Client: The target is the ATP synthase epsilon chain: MAESFNFELVSPERLLVSEKVTEVVIPATEGEMTVMANHAPTMTTIKPGVVAVKTAAGKTERYAVFGGFADILPSGCTLLAESAVHVDELDPTVLENRIEAARAELEGAGDEKKTRLEQFIAELTKLGEIVIPA

The starting nanobody, numbered sequentially along its chain: QWQLVESGGGLVQAGGSLRLSCTASGFKSGFDYMGWYRQTAGNEREWVAWINPTGNLWYADSVKGRFTISRDNAKNTVYLQMNSLKPEDTAVYYCAAALYDEETGEYDYYWGQGTPVTVSS

Backbone model:
Amino acid sequence: MAESFNFELVSPERLLVSEKVTEVVIPATEGEMTVMANHAPTMTTIKPGVVAVKTAAGKTERYAVFGGFADILPSGCTLLAESAVHVDELDPTVLENRIEAARAELEGAGDEKKTRLEQFIAELTKLGEIVIPA
Amino acid sequence: QWQLVESGGGLVQAGGSLRLSCTASGFKSGFDYMGWYRQTAGNEREWVAWINPTGNLWYADSVKGRFTISRDNAKNTVYLQMNSLKPEDTAVYYCAAALYDEETGEYDYYWGQGTPVTVSS
């Protein structure tokens, strides 16, 4: 029986999700990271991608996140998302607009920021391939 | 040698205000993220507020509307204005910062020594 822990998904405007869960899979910068109860304290950035949450009731929920930060503790996991939406509610035009905005910012960017923006665009494009049916 | 030094803690009555500050020194560049955590004895740390380079602010629900985070990049300083303080806000408050390391492609995380805040009823 998997032990439950607290999961929170927070945007700059408000708390989006607060529930008891048994597993969270996050798109950490280094690759997918699985968080379960009693995970050692960890702080990491997250890249655009899908957060998968297994609730204590056994239901799986999936959220598209557009970057942010994760604070992981033995009793809980808090994701500070730049923005987030349940994948079933993701509007493909919102994703396309985010890619377009990032490309516009890239045109004026310096070398270091250019690299981060190119990676961001690549991750948004991959997210679209994952969540939008062919 | 780098330092994150908090100040502004102390004893205050419920309903009162305190302003915490945290000054960074000994770092080669400014931080990408800065924020505040708090901790009571025997408990896990609790995230309080976080600020990113573009000015987005995140607050824990327990402090939203009462606490305000801000930063002064020229002074390498982050502030936490704490208003309408409650006894449950009593904790040691820690400054935290994240800086991108170009060599590893990862963030390094830094913590201050903490400043105690006591809110009496």

Consultant: All structures and binding changes here are computational predictions, not observations.

Client: If the nanobody takes asparagine 56 to methionine and tyrosine 109 to valine, does binding suffer?

Consultant: No, predicted binding improves, making this variant the incumbent. In CDR2, Met56 still touches target Pro12 and replaces a hydrogen bond to Glu82 with packing. In CDR3, Val109 stays against target Met43 but loses its backbone hydrogen bond and the Phe69 contact. Neither mutation can be credited alone here.

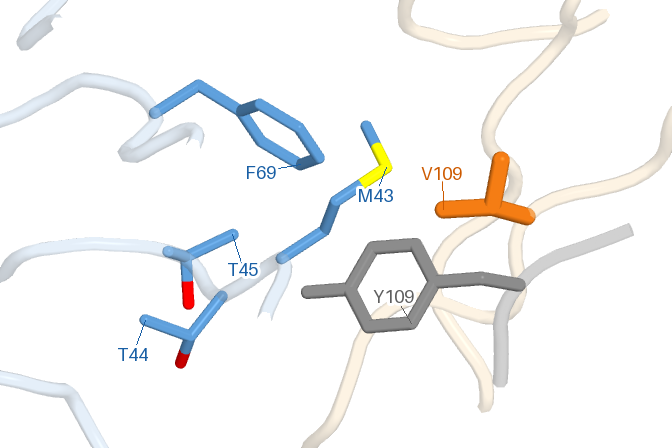
Tyrosine 109 to valine (old side chain gray, new orange) beside target Met43, Thr44, Thr45 and Phe69 (blue). These views use one predicted model apiece and draw its polar contacts as dashes; the description keeps to bonds found in a majority of the models.

Client: What is the expected affinity change for glutamate 102 to leucine?

Consultant: None to speak of, so the incumbent stays. This CDR3 glutamate has no steady partner; leucine reaches target Glu112, apparently to little effect.

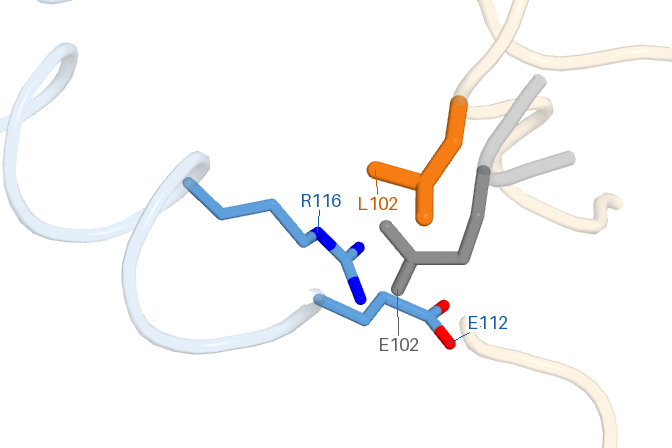
Glutamate 102 to leucine, with target Glu112 and Arg116.

Client: Would asparagine 52 to leucine with tryptophan 58 to methionine be preferred over the incumbent?

Consultant: No, the incumbent is predicted to bind better. In CDR2, Asn52 only grazes target Glu82, but Trp58 lies across target Val10, Ser11, Pro12, Leu80, Ala81 and Glu82. Losing that ring is a plausible cause, though the mutations come together and the variant cannot be placed reliably.

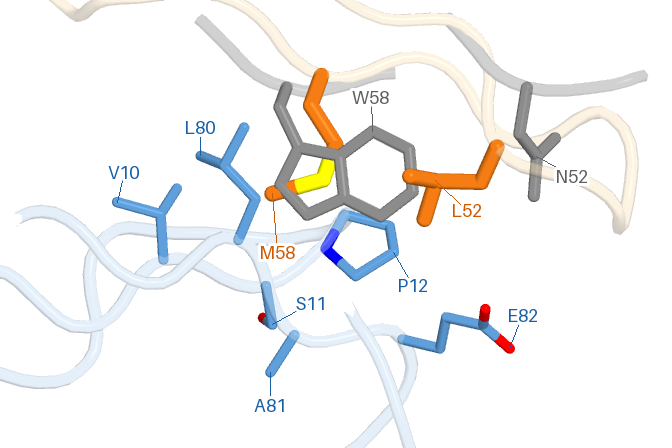
Asparagine 52 to leucine and tryptophan 58 to methionine, near target Val10, Pro12 and Glu82.

Client: With valine 109 to tyrosine, would binding suffer?

Consultant: No, modelled binding improves, and this becomes the incumbent. The restored ring meets target Met43, Thr44 and Phe69, and the residue hydrogen-bonds to the Thr45 backbone. Only the nanobody's Met56 now differs from the start, so that mutation appears helpful by itself.

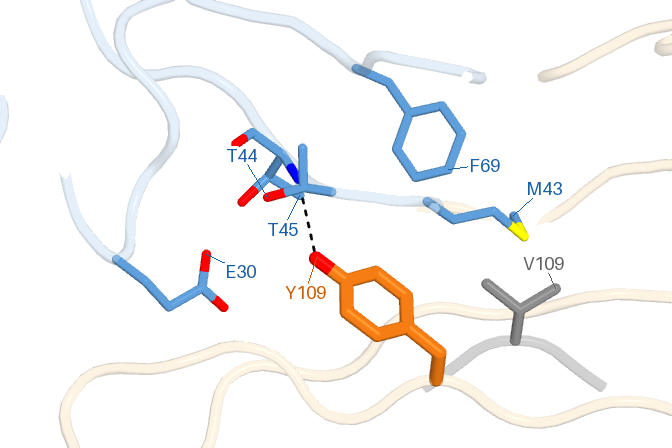
Valine 109 to tyrosine, with target Met43, Thr44, Thr45 and Phe69.

Client: How should affinity change with methionine 56 to alanine?

Consultant: A decrease is predicted. Methionine rests on target Pro12 and Glu82, whereas alanine scarcely reaches the proline, suggesting that length matters.

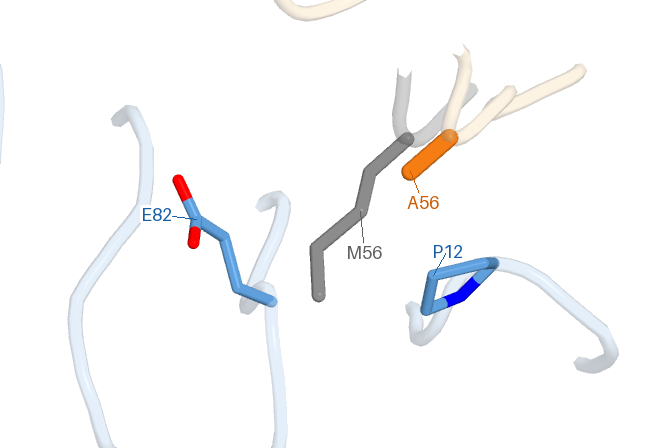
Methionine 56 to alanine, with target Pro12 and Glu82.

Client: Would tryptophan 58 to valine beat the incumbent?

Consultant: No, the incumbent's predicted binding is far better. Valine keeps target Val10 and Pro12, but loses the remaining packing and the hydrogen bonds to the Val10 and Ala81 backbones. Hydrophobicity alone seems insufficient.

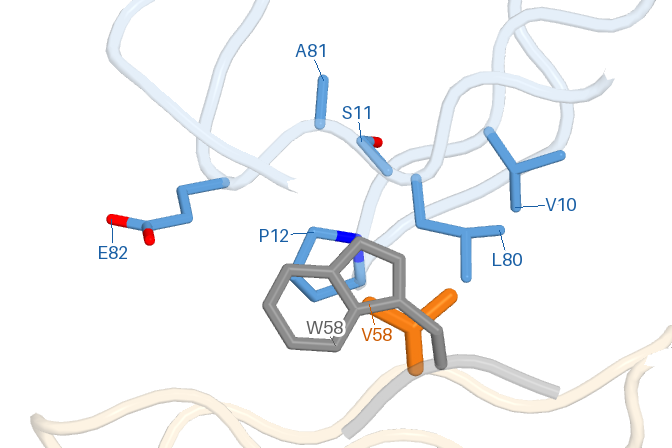
Tryptophan 58 to valine, with target Val10, Pro12, Leu80 and Ala81.

Client: Would glycine 105 to glutamine plus tyrosine 109 to asparagine hurt binding?

Consultant: Yes, severely, in the prediction. CDR3 position 105 merely brushes target Thr29 either way. The nanobody's Asn109 retains target Met43 but gives up Thr44, Thr45 and Phe69, making the missing ring the likelier cause.

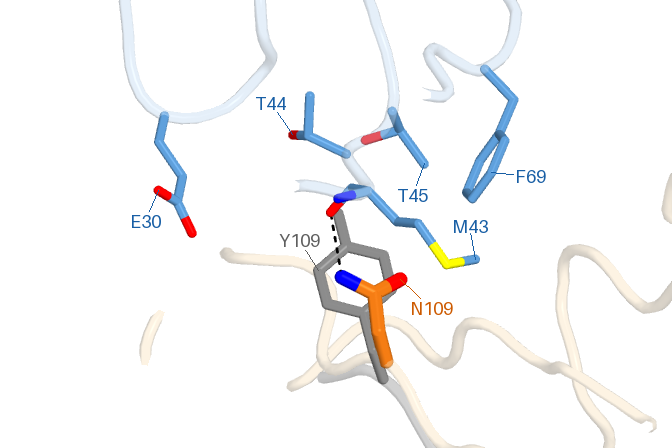
Tyrosine 109 to asparagine, with target Met43, Thr44, Thr45 and Phe69.

Client: What affinity change is expected from tyrosine 33 to asparagine with tyrosine 107 to serine?

Consultant: Essentially none, and the incumbent stays. CDR1's Tyr33 touches target Thr45 and hydrogen-bonds to Glu82; CDR3's Tyr107 touches target Thr29 and Thr45. Their replacements make only glancing contacts. Gains elsewhere, including a hydrogen bond from nanobody Tyr109 to target Met43's backbone, may compensate.

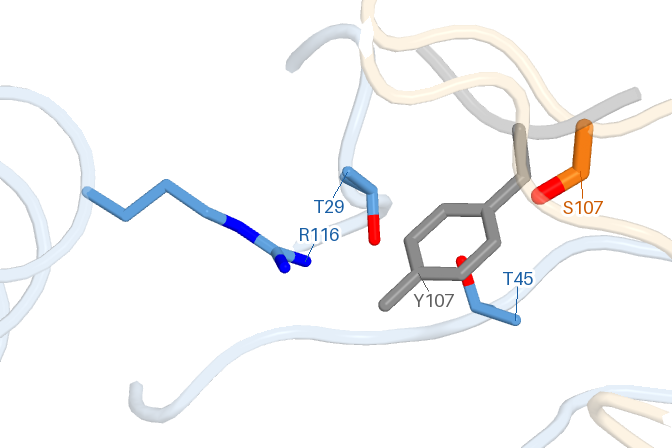
Tyrosine 107 to serine, with target Thr29, Thr45 and Arg116.

Client: Is tryptophan 58 to tyrosine preferable to the incumbent?

Consultant: No, its computed binding is far worse. There is no trustworthy bound structure to explain why, but another aromatic ring apparently cannot replace tryptophan's larger indole.

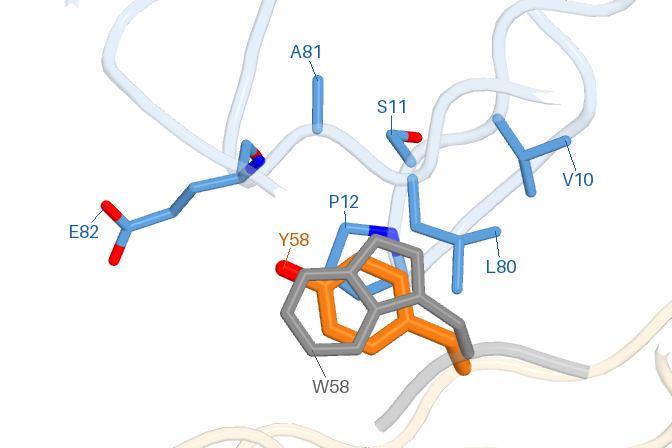
Tryptophan 58 to tyrosine, with target Val10, Pro12, Leu80 and Ala81.

Client: Does binding suffer with alanine 98 to isoleucine?

Consultant: No, predicted binding improves greatly, giving a new incumbent. This CDR3 alanine makes no lasting contact, while isoleucine reaches target Met43 and Phe69, probably filling a hydrophobic gap. Nanobody Tyr33 also shifts from target Thr45 to Phe69, and nanobody Tyr37 and Tyr107 gain hydrogen bonds to target Asp71 and Arg116, respectively.

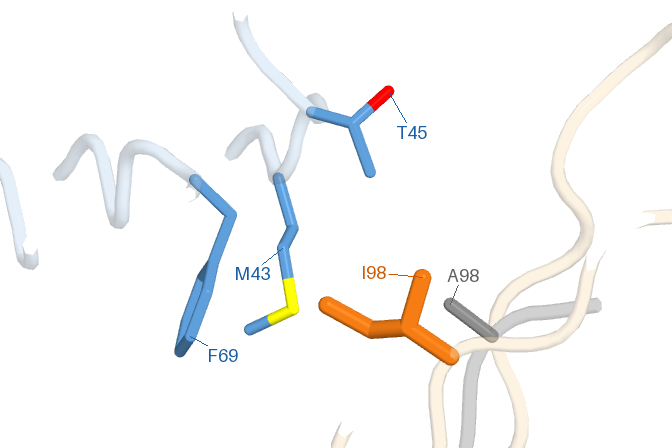
Alanine 98 to isoleucine, with target Met43, Thr45 and Phe69.

Client: What is the expected affinity change for isoleucine 98 to phenylalanine?

Consultant: Nothing appreciable, so isoleucine stays. The ring adds target Thr44 and Thr45, but the nanobody's framework Tyr37 loses target Met43 and Asp71. The effects may cancel.

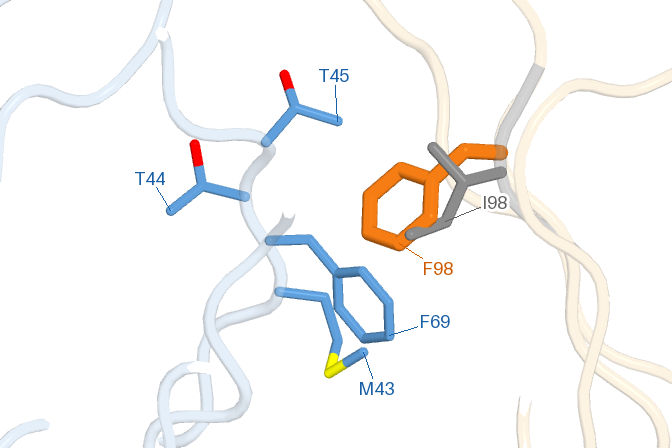
Isoleucine 98 to phenylalanine, with target Met43, Thr44, Thr45 and Phe69.

Client: Would asparagine 52 to aspartate be favored over the incumbent?

Consultant: No, the incumbent is modelled as binding far better. The light contact with target Glu82 disappears, as do hydrogen bonds from nanobody Tyr33 and Tyr107 to target Gly68 and Arg116. Repulsion between the new carboxylate and target Glu82 may be responsible.

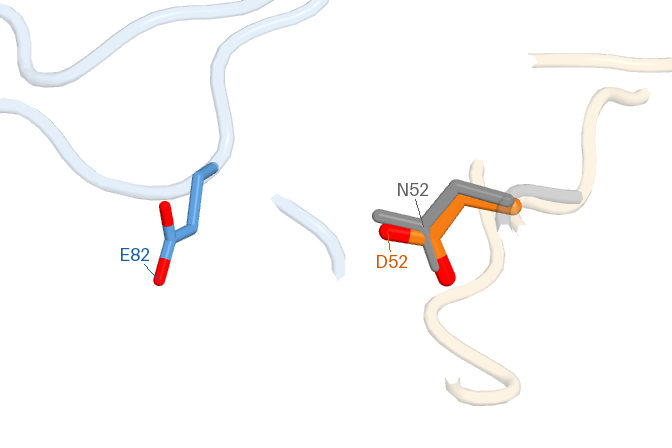
Asparagine 52 to aspartate, with target Glu82.

Client: Would tyrosine 100 to lysine weaken binding?

Consultant: Yes, predicted binding suffers. Both CDR3 side chains lie against target Arg116, but lysine puts two positive charges together, which is probably unfavorable. Nanobody Tyr107 also loses its hydrogen bond to that arginine.

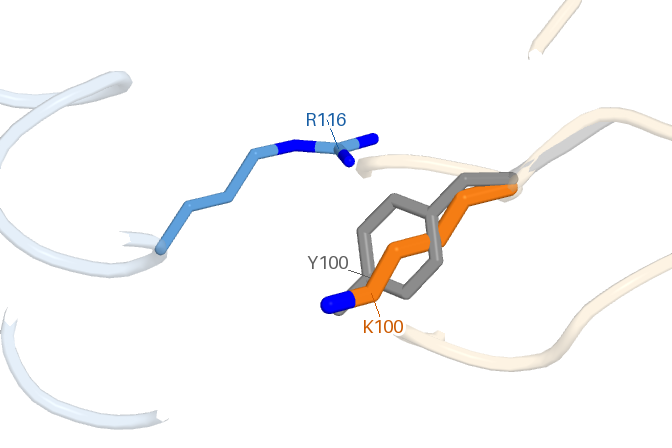
Tyrosine 100 to lysine, with target Arg116.

Client: How is affinity expected to change with tyrosine 109 to phenylalanine?

Consultant: Hardly at all, so tyrosine stays. Phenylalanine keeps target Met43 and Thr44 without the hydrogen bond to Thr45, suggesting that the ring matters more than the hydroxyl.

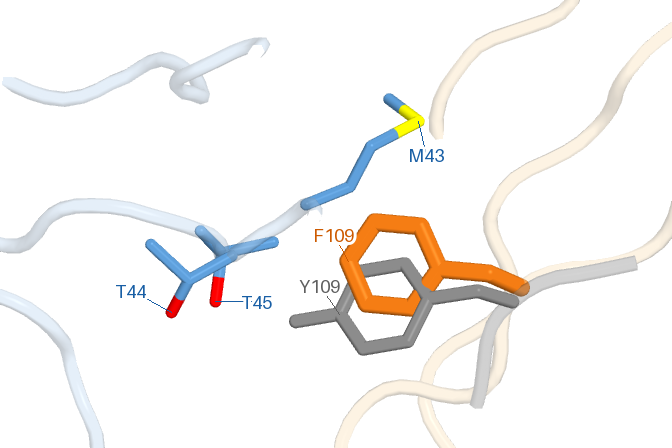
Tyrosine 109 to phenylalanine, with target Met43, Thr44 and Thr45.

Client: Would tyrosine 33 to arginine with tyrosine 109 to leucine displace the incumbent?

Consultant: No, predicted binding is far worse. Nanobody Tyr33 now sits against target Gly68, Phe69 and Glu82, hydrogen-bonding to the glycine's backbone and the glutamate. The variant removes two interface rings, but lacks a reliable placement, and the blame cannot be divided.

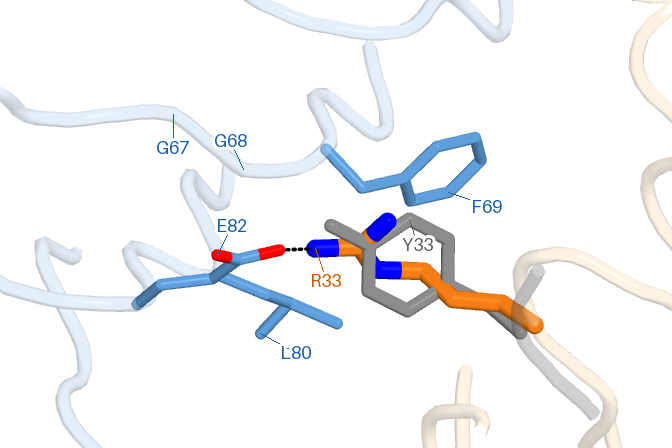
Tyrosine 33 to arginine, with target Gly68, Phe69 and Glu82.

Client: Would binding suffer with tyrosine 33 to glycine?

Consultant: Yes, computed binding weakens. Glycine keeps none of those contacts, and nanobody Trp50 and Ile98 lose target Met43. The earlier tolerance of asparagine here may reflect tyrosine's different contacts before Ile98.

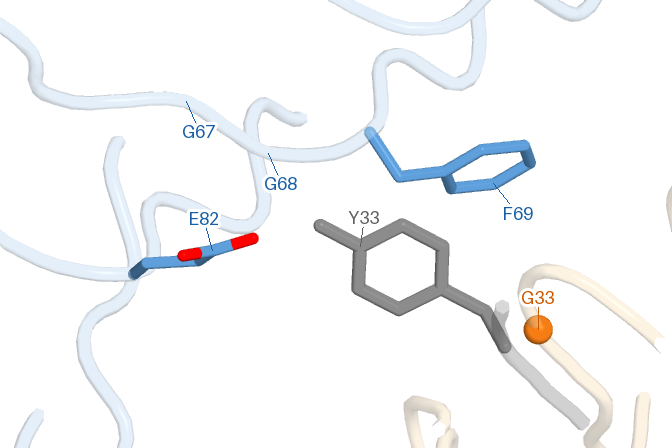
Tyrosine 33 to glycine, with target Gly68, Phe69 and Glu82.

Client: What affinity change is expected for tyrosine 33 to lysine?

Consultant: A large decrease. Lysine keeps target Phe69 and forms a salt bridge with Glu82, but loses Gly68. Nanobody Asp32 also loses its salt bridge to target Arg116. The new charge pair apparently cannot repay those losses.

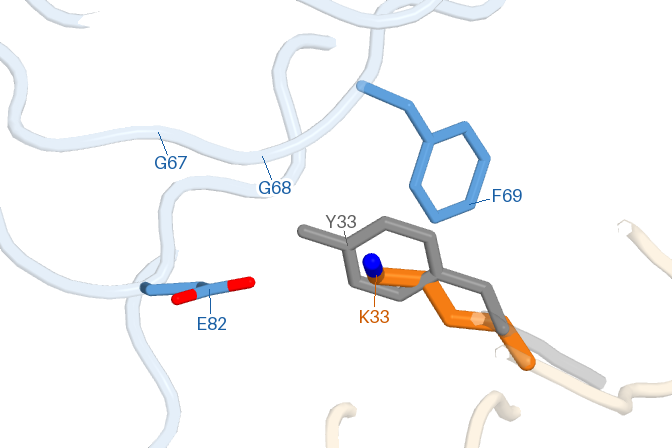
Tyrosine 33 to lysine, with target Gly68, Phe69 and Glu82.

Client: Which design is best overall?

Consultant: The one carrying asparagine 56 to methionine and alanine 98 to isoleucine. It has a confidently modelled interface and is predicted to bind far better than the start: QWQLVESGGGLVQAGGSLRLSCTASGFKSGFDYMGWYRQTAGNEREWVAWINPTGMLWYADSVKGRFTISRDNAKNTVYLQMNSLKPEDTAVYYCAAILYDEETGEYDYYWGQGTPVTVSS

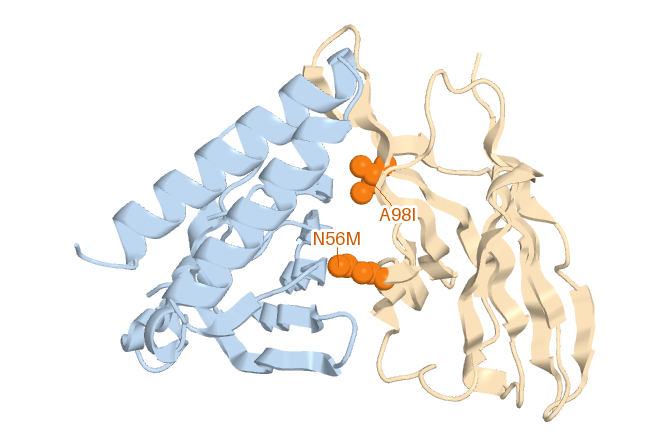
The final complex, target pale blue and nanobody pale orange, with side chains that differ from the start as orange spheres.

Client: What does this target want from a binder?

Consultant: The predictions favor covering two largely hydrophobic patches. Around target Met43 and Phe69, the nanobody does best with a bulky nonpolar residue at 98, isoleucine or phenylalanine, and a ring at 109, tyrosine or phenylalanine. With Ile98 present, tyrosine is favored at 33. Around target Val10, Pro12 and Leu80 through Glu82, the nanobody does best with tryptophan at 58 and methionine's reach at 56.

The nanobody's framework Tyr37, Glu44, Arg45, Trp47 and Trp111, along with its Asp32 and Trp50, also contact the target, though no variant tests them.

The predictions argue against replacing the nanobody's Trp58, shrinking its residue 56 or 109, or putting glycine or lysine at 33. They also disfavor like charges facing each other: aspartate at 52 near target Glu82, or lysine at 100 near target Arg116.